The target was 50S ribosomal protein L29 from Parvularculaceae, a small protein of the large ribosomal subunit. The site was a mostly helical surface where aromatic and aliphatic side chains lay among basic ones, bordered by a loop near the C-terminus. All structures and binding effects here were computed, not measured.

Target sequence: MTDRANAETVREKIAELSDLRLQALAFRVWRAARSKQKKQRSRAMRLAPLFRAELKSRRLVESPAAE

The starting binder, a nanobody numbered sequentially along its chain, served as the first lead: QVQLVESGGGLVQAGDSLRLSCAASGRTFSLYAMGWFRQALGKEREFVAVIGPGDGDTYYTDSVKGRFTISRDNAKNTVYLQMNSLKPEDTAVYYCARLVFFESPDPGSEGNYDYWGQGTQVTVSS

Predicted complex (target, then binder):
């Protein structure tokens, strides 16, 4: 089992989400990074960059480029 | 560009209720989490509450839990803060902000938010 293969599978599932579901789940992952439960917190910390990358790809977290 | 305009502040007595509104410009309001912060005179701005997109999952700072309720009306591009059982220590300028970037898991980290309102004053007399 490889972390790369697991990350690619999760990334594909994230890519299938609607904009609204992506933002809602990203928010829940962001909150879970403060969870008192260590397993939930650790999973959230691993997922957060994947959600961040997809939000950036859809331009939901960056300002449009000037010009 | 997003503009956020708070309203509904005022002078009230301890124990009173007050409802703040934050009107947001733009067509994608429902996609973003929205938060409330407050800044008392001589203090740093602090996190109060945040509401997520979609189902509107919420999170509050400990000092307001059970007294304040954040909500949103996506059709009106508006987020609300219902403040019950107000105390003199709730006196502050209240700001709304749009959560866009998940830079820090700390909801009080202002780097998570891209647009801020001008604020509305809430004064609670004893």
């Amino acid at each position: 089992m490889t972390d790369r293969a697991n990350a690619e599978t999760v990334r594909e599932k994230i890519a299938e989400l609607s904009d609204l579901r992506l933002q809602a789940l990203a928010f829940r992952v962001w909150r879970a990074a403060r969870s008192k439960q260590k397993k939930q917190r650790s999973r959230a910390m691993r997922l957060a960059p994947l959600f961040r990358a997809e939000l950036k790809s859809r331009r939901l977290v960056e300002s449009p480029a000037a010009e | 560009q997003v503009q956020l305009v708070e309203s509904g502040g005022g002078l009230v007595q301890a124990g009173d209720s007050l409802r703040l509104s934050c009107a947001a410009s733009g067509r994608t309001f429902s996609l973003y989490a929205m938060g409330w912060f407050r800044q008392a005179l001589g203090k740093e701005r602090e996190f109060v509450a945040v509401i997520g997109p979609g189902d509107g999952d919420t999170y509050y700072t400990d000092s307001v839990k059970g007294r304040f309720t954040i909500s949103r009306d996506n059709a009106k591009n508006t987020v609300y803060l219902q403040m019950n059982s107000l105390k003199p220590e709730d006196t502050a300028v209240y700001y709304c902000a749009r959560l866009v970037f998940f830079e820090s898991p700390d909801p009080g980290s202002e780097g998570n938010y891209d647009y801020w309102g001008q604020g509305t004053q809430v004064t609670v007399s004893s």

## Trial 1: V100G/S104N

Binding under V100G/S104N, both in CDR3, was predicted to improve, and the pair was kept. Glycine gave up most of valine's contact with target V61, while asparagine retained the backbone hydrogen bond to target W30. Binder F102 gained contact with target R52, and binder Y32 lost it with target Q23. Neither edit could be credited alone.

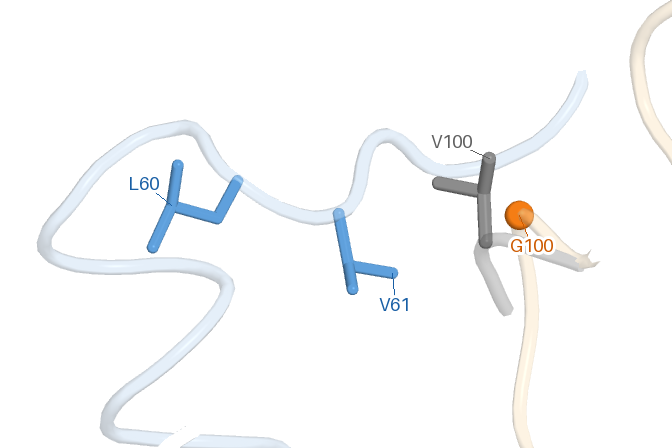
V100G is shown near target L60 and V61, with the old side chain in gray, the new in orange and target residues in blue. Dashes in these pictures mark polar contacts in a single prediction; the text goes by what most predictions agree on, which may be fewer bonds.

## Trial 2: L99K

With L99K in CDR3, predicted binding fell, and the current lead stood. Lysine lay against target F27 and W30 as leucine had, but binder F102 lost contact with F27. A positive charge probably suited this hydrophobic patch poorly, especially on so basic a target.

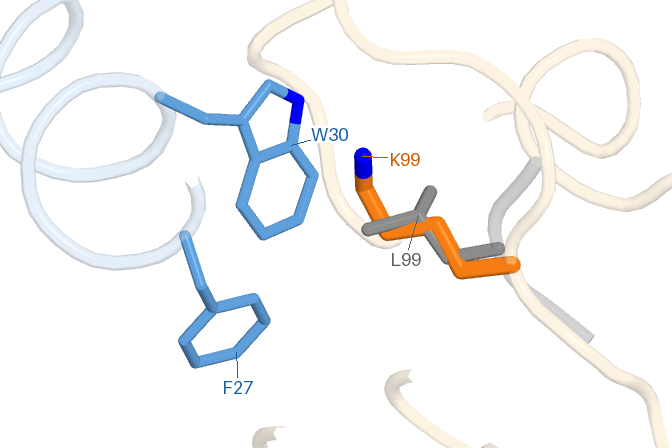
L99K is shown with target F27 and W30.

## Trial 3: P107I

The model treated P107I, in CDR3, as an upgrade to binding, and it was carried forward. Proline had touched target W30 and R34. Isoleucine also reached F27 and R31 and formed a backbone-to-backbone hydrogen bond with W30. Binder T58 gained a backbone hydrogen bond to target R31, though binder L99 lost its contacts with both aromatics. Broader packing and the backbone NH that proline lacks may both have helped.

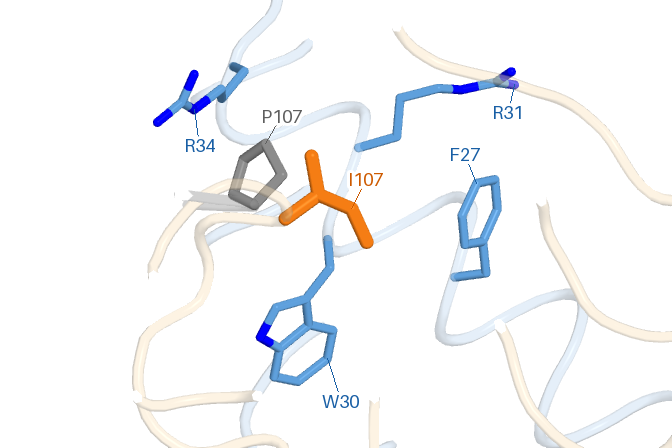
P107I is shown with target F27, W30, R31 and R34, the old binder overlaid on the new pose.

## Trial 4: I107Y

I107Y, at the same position, greatly worsened modelled binding and was dropped. Tyrosine still touched target R31 and R34 but lost F27 and W30, including the backbone hydrogen bond. Binder D57 also lost its salt bridges to target R28 and R31. The ring was probably too bulky to sit where isoleucine had.

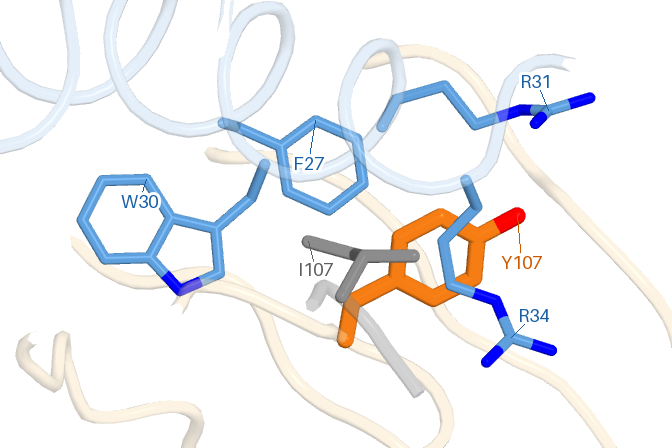
I107Y is shown with target F27, W30, R31 and R34.

## Trial 5: G54L

Given G54L in CDR2, the model expected improved binding, so the edit joined the current lead. Glycine had only grazed target L20, whereas leucine settled against target A24, and binder D57 gained contact with target R28. The added side chain likely covered an exposed nonpolar part of the helix.

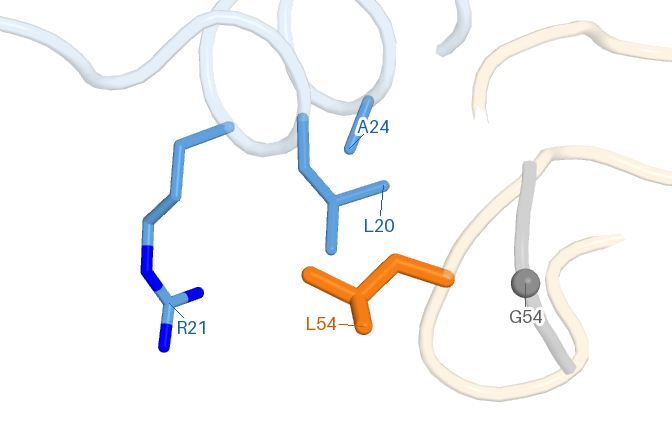
G54L is shown with target L20, R21 and A24.

## Trial 6: P105K

Predicted binding under P105K, in CDR3, was severely impaired, and proline stayed. It had rested on target W30 and M45, while lysine kept only M45. Binder E103 traded its backbone hydrogen bond with target R52 for a salt bridge. Proline probably both shaped the loop and supplied a compact, uncharged surface for the tryptophan.

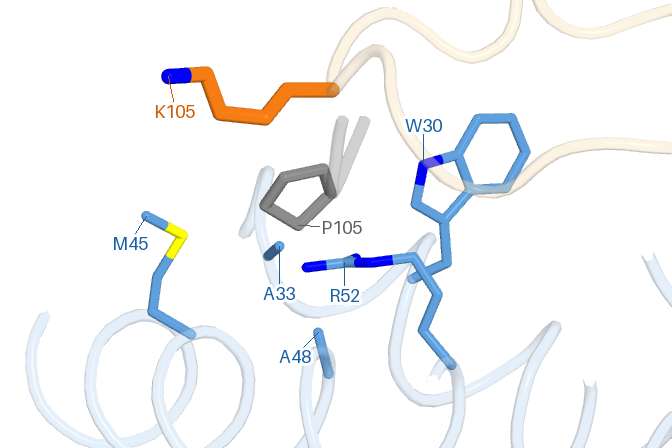
P105K is shown with target W30, A33, M45, A48 and R52.

## Trial 7: D106V/I107D

With D106V/I107D in CDR3, computed binding fell sharply, and the pair was discarded. Valine touched target W30, R31 and R34 but replaced aspartate's salt bridge to R34 with a backbone hydrogen bond. Aspartate at 107 merely brushed R34, losing isoleucine's hold on target F27, W30 and R31. The pose shifted, and binder L31 and Y32 lost contacts too. The two edits' effects could not be separated.

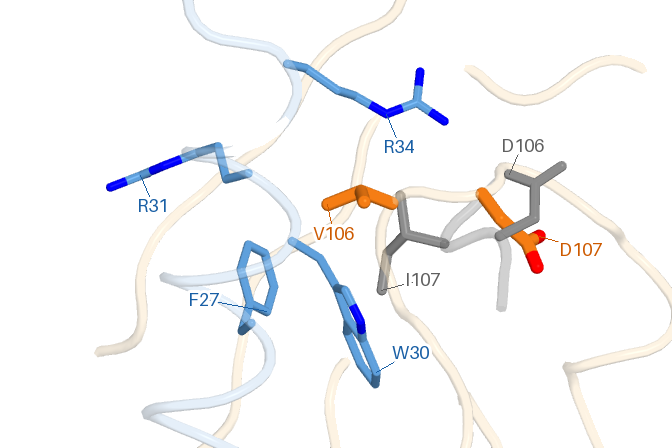
D106V/I107D is shown with target F27, W30, R31 and R34, the old binder overlaid on the new pose.

## Trial 8: T58Y

T58Y, in CDR2, came out as a neutral edit for predicted binding and was not adopted. Both residues made a backbone hydrogen bond to target R31, which suggested that the side chain mattered little.

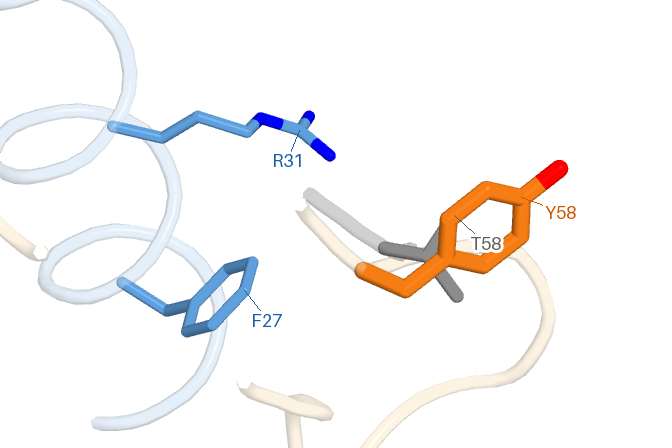
T58Y is shown with target F27 and R31.

## Trial 9: N112E

N112E, in CDR3, improved modelled binding and was retained. Asparagine had hardly reached target W30, but glutamate lay against it and formed a hydrogen bond. Binder D114 also gained contact with target E62. The longer side chain plausibly brought an acceptor within reach of the indole NH.

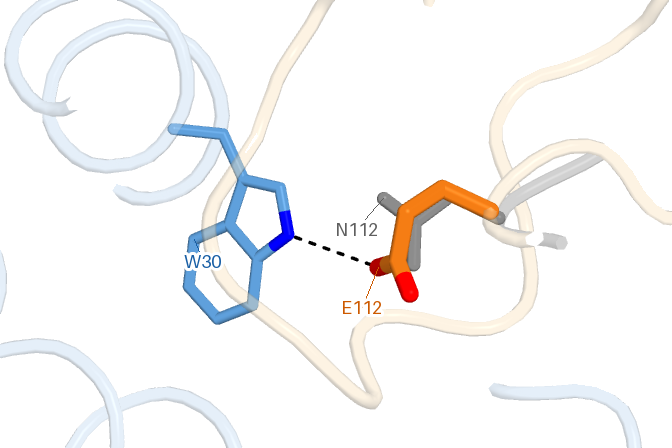
N112E is shown with target W30.

## Trial 10: L31P/L54I

Given L31P in CDR1 and L54I in CDR2, the model expected much diminished binding, and neither was kept. Proline held on to target L20 but lost D19, while isoleucine touched target L20 and A24 just as leucine had. Farther away, binder G100 lost its backbone hydrogen bond with target E62, and binder F101 left target E62 and P64. Proline may have distorted CDR1, but the isoleucine could not be ruled out as the cause.

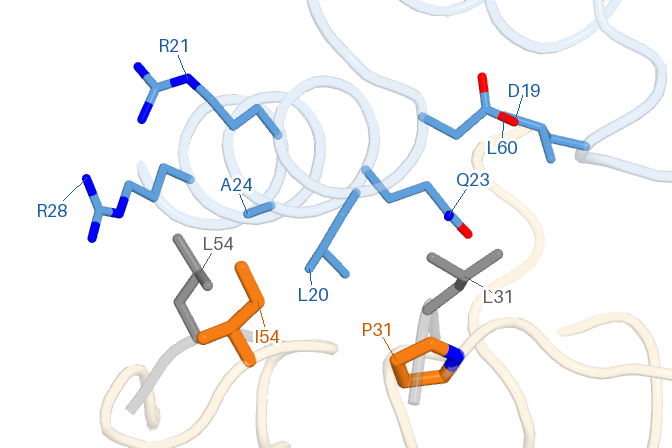
L31P/L54I is shown with target D19, L20, A24 and neighboring residues.

## Trial 11: A33G

Binding under A33G, in CDR1, was predicted to be preserved, and the current lead was unchanged. Alanine's contact with target F27 disappeared, but binder P53 and L99 picked up that ring, perhaps compensating for the missing methyl group.

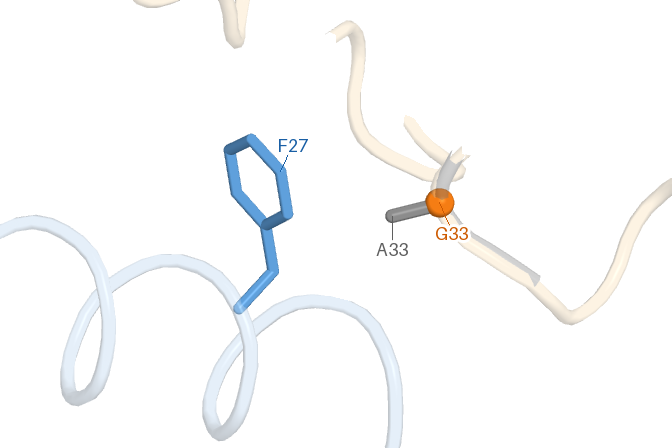
A33G is shown with target F27.

## Trial 12: E112I

With E112I in CDR3, predicted binding fell, so glutamate remained. Isoleucine could not replace its hydrogen bond to target W30 and scarcely touched the ring. Binder I107 lost its backbone bond to W30, and binder R98 and G100 lost their polar links to target E62. As with asparagine, the position seemed to need both reach and an acceptor.

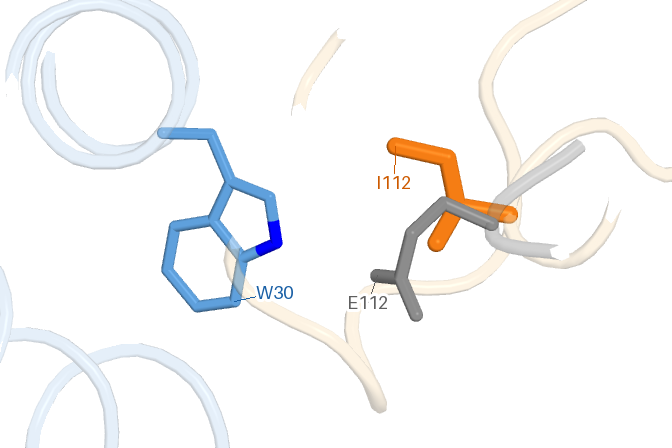
E112I is shown with target W30.

## Trial 13: D106Y

The model treated D106Y, in CDR3, as a downgrade to binding, and it was set aside. Tyrosine still lay against target R34 but could not form aspartate's salt bridge. Binder Y59 lost contact with R34, and binder F101 exchanged target E62 for A26, F27 and W30. Packing apparently did not make up for the lost charge pair.

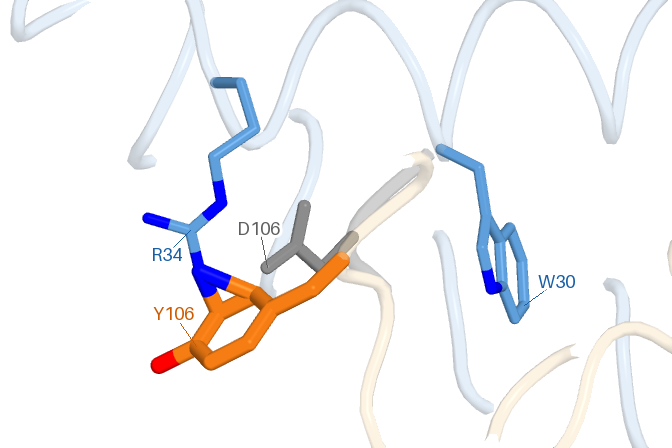
D106Y is shown with target W30 and R34.

## Trial 14: F102M

F102M, in CDR3, left modelled binding about the same and was not taken up. Methionine kept phenylalanine's contacts with target A26, W30 and V61, lost L55, and added a backbone hydrogen bond to target R52. A long, flexible hydrophobic chain seemed able to stand in for the ring.

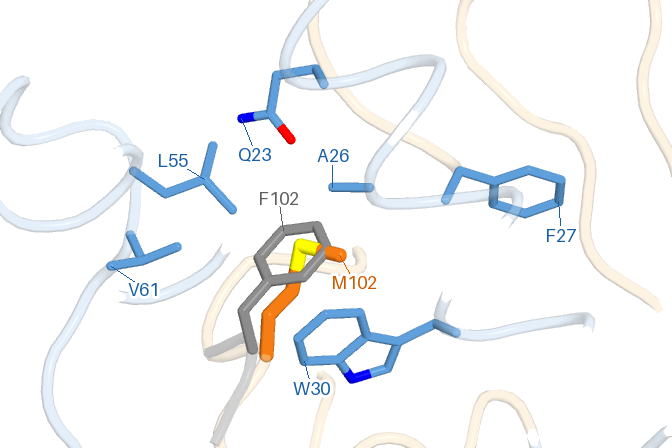
F102M is shown with target A26, W30, L55, V61 and neighboring residues.

## Trial 15: G100F

Given G100F in CDR3, the model expected essentially unaltered binding, and glycine stayed. Its backbone hydrogen bond with target E62 gave way to packing and a backbone hydrogen bond with target R59. Binder R98 and F101 also lost E62, while F101 gained a backbone bond to R59. One attachment to this part of the target appeared to substitute for another.

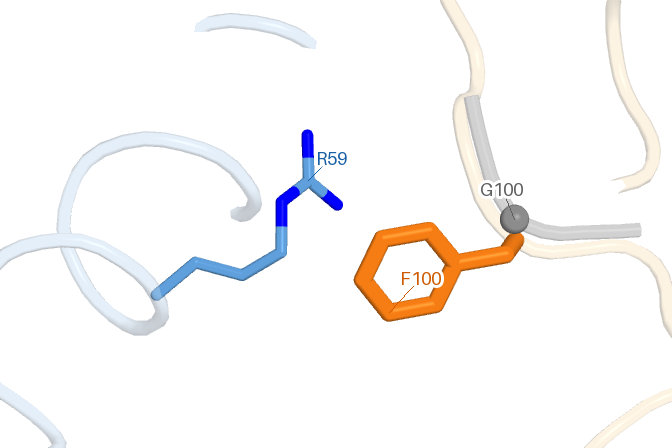
G100F is shown with target R59.

## Trial 16: F102I

Predicted binding under F102I, in CDR3, was heavily impaired, and phenylalanine remained. Isoleucine made a backbone hydrogen bond to target R52 but lost the packing on target A26, W30, L55 and V61. CDR2 contacts with target A24, R28 and R31 also went. Because methionine had been tolerated, the likely problem was isoleucine's shorter, beta-branched shape.

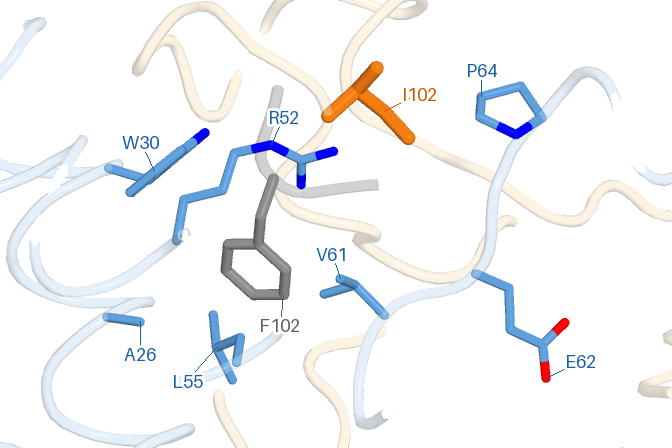
F102I is shown with target A26, W30, R52, L55, V61 and neighboring residues.

## Trial 17: V50Y

With V50Y in CDR2, computed binding fell steeply, and the edit was rejected. Valine had sat against target F27. With tyrosine, the model could not place the binder reliably, so crowding beside F27 was only a possible explanation.

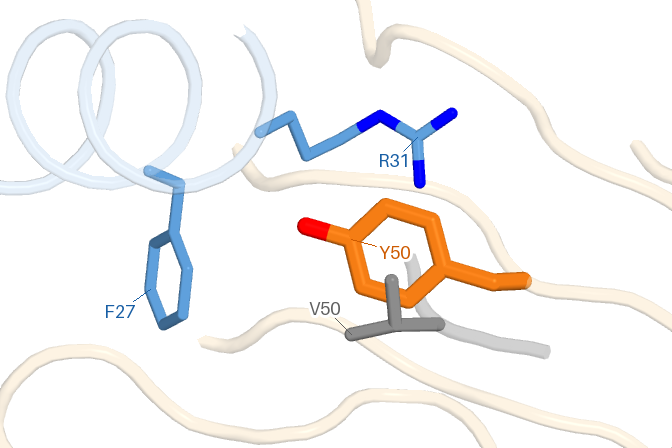
V50Y is shown with target F27 and R31.

## The best design

The best design came from trial 9 and carried G54L/V100G/S104N/P107I/N112E. It was predicted to bind far better than the start, with a confidently modelled interface.

Final sequence: QVQLVESGGGLVQAGDSLRLSCAASGRTFSLYAMGWFRQALGKEREFVAVIGPLDGDTYYTDSVKGRFTISRDNAKNTVYLQMNSLKPEDTAVYYCARLGFFENPDIGSEGEYDYWGQGTQVTVSS

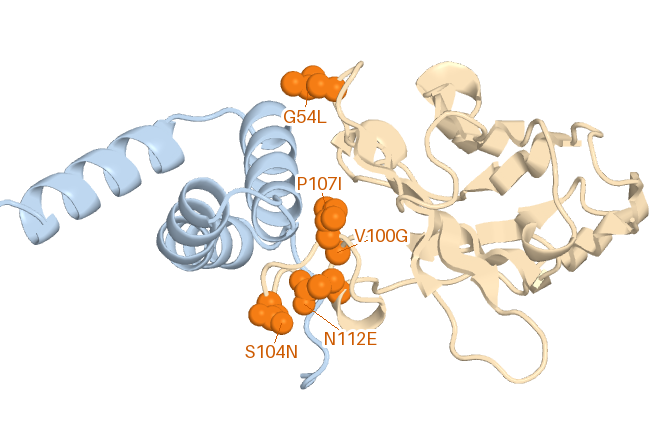
The final complex is shown with the target in pale blue, the binder in pale orange and the changed side chains as orange spheres.

## What the target wanted

The predictions favored close hydrophobic cover of target F27 and W30. On the binder, that meant phenylalanine or methionine at 102, proline at 105, isoleucine at 107 and valine at 50. Glutamate at 112 added a hydrogen bond to W30, and leucine at 54 covered target L20 and A24.

Acidic residues matched the surrounding positive charge: binder D57 paired with target R28 and R31, D106 with R34, and E103 with K56, though only D106 was tested. Binder R98, G100 and F101 held target E62. Positions 33, 58 and 100 tolerated the alternatives tried against their lead residues.

The predictions argued against lysine at 99 or 105, tyrosine at 50, 106 or 107, and isoleucine at 102 or 112, as well as the pairs D106V/I107D and L31P/L54I. Shape appeared to matter as much as hydrophobicity.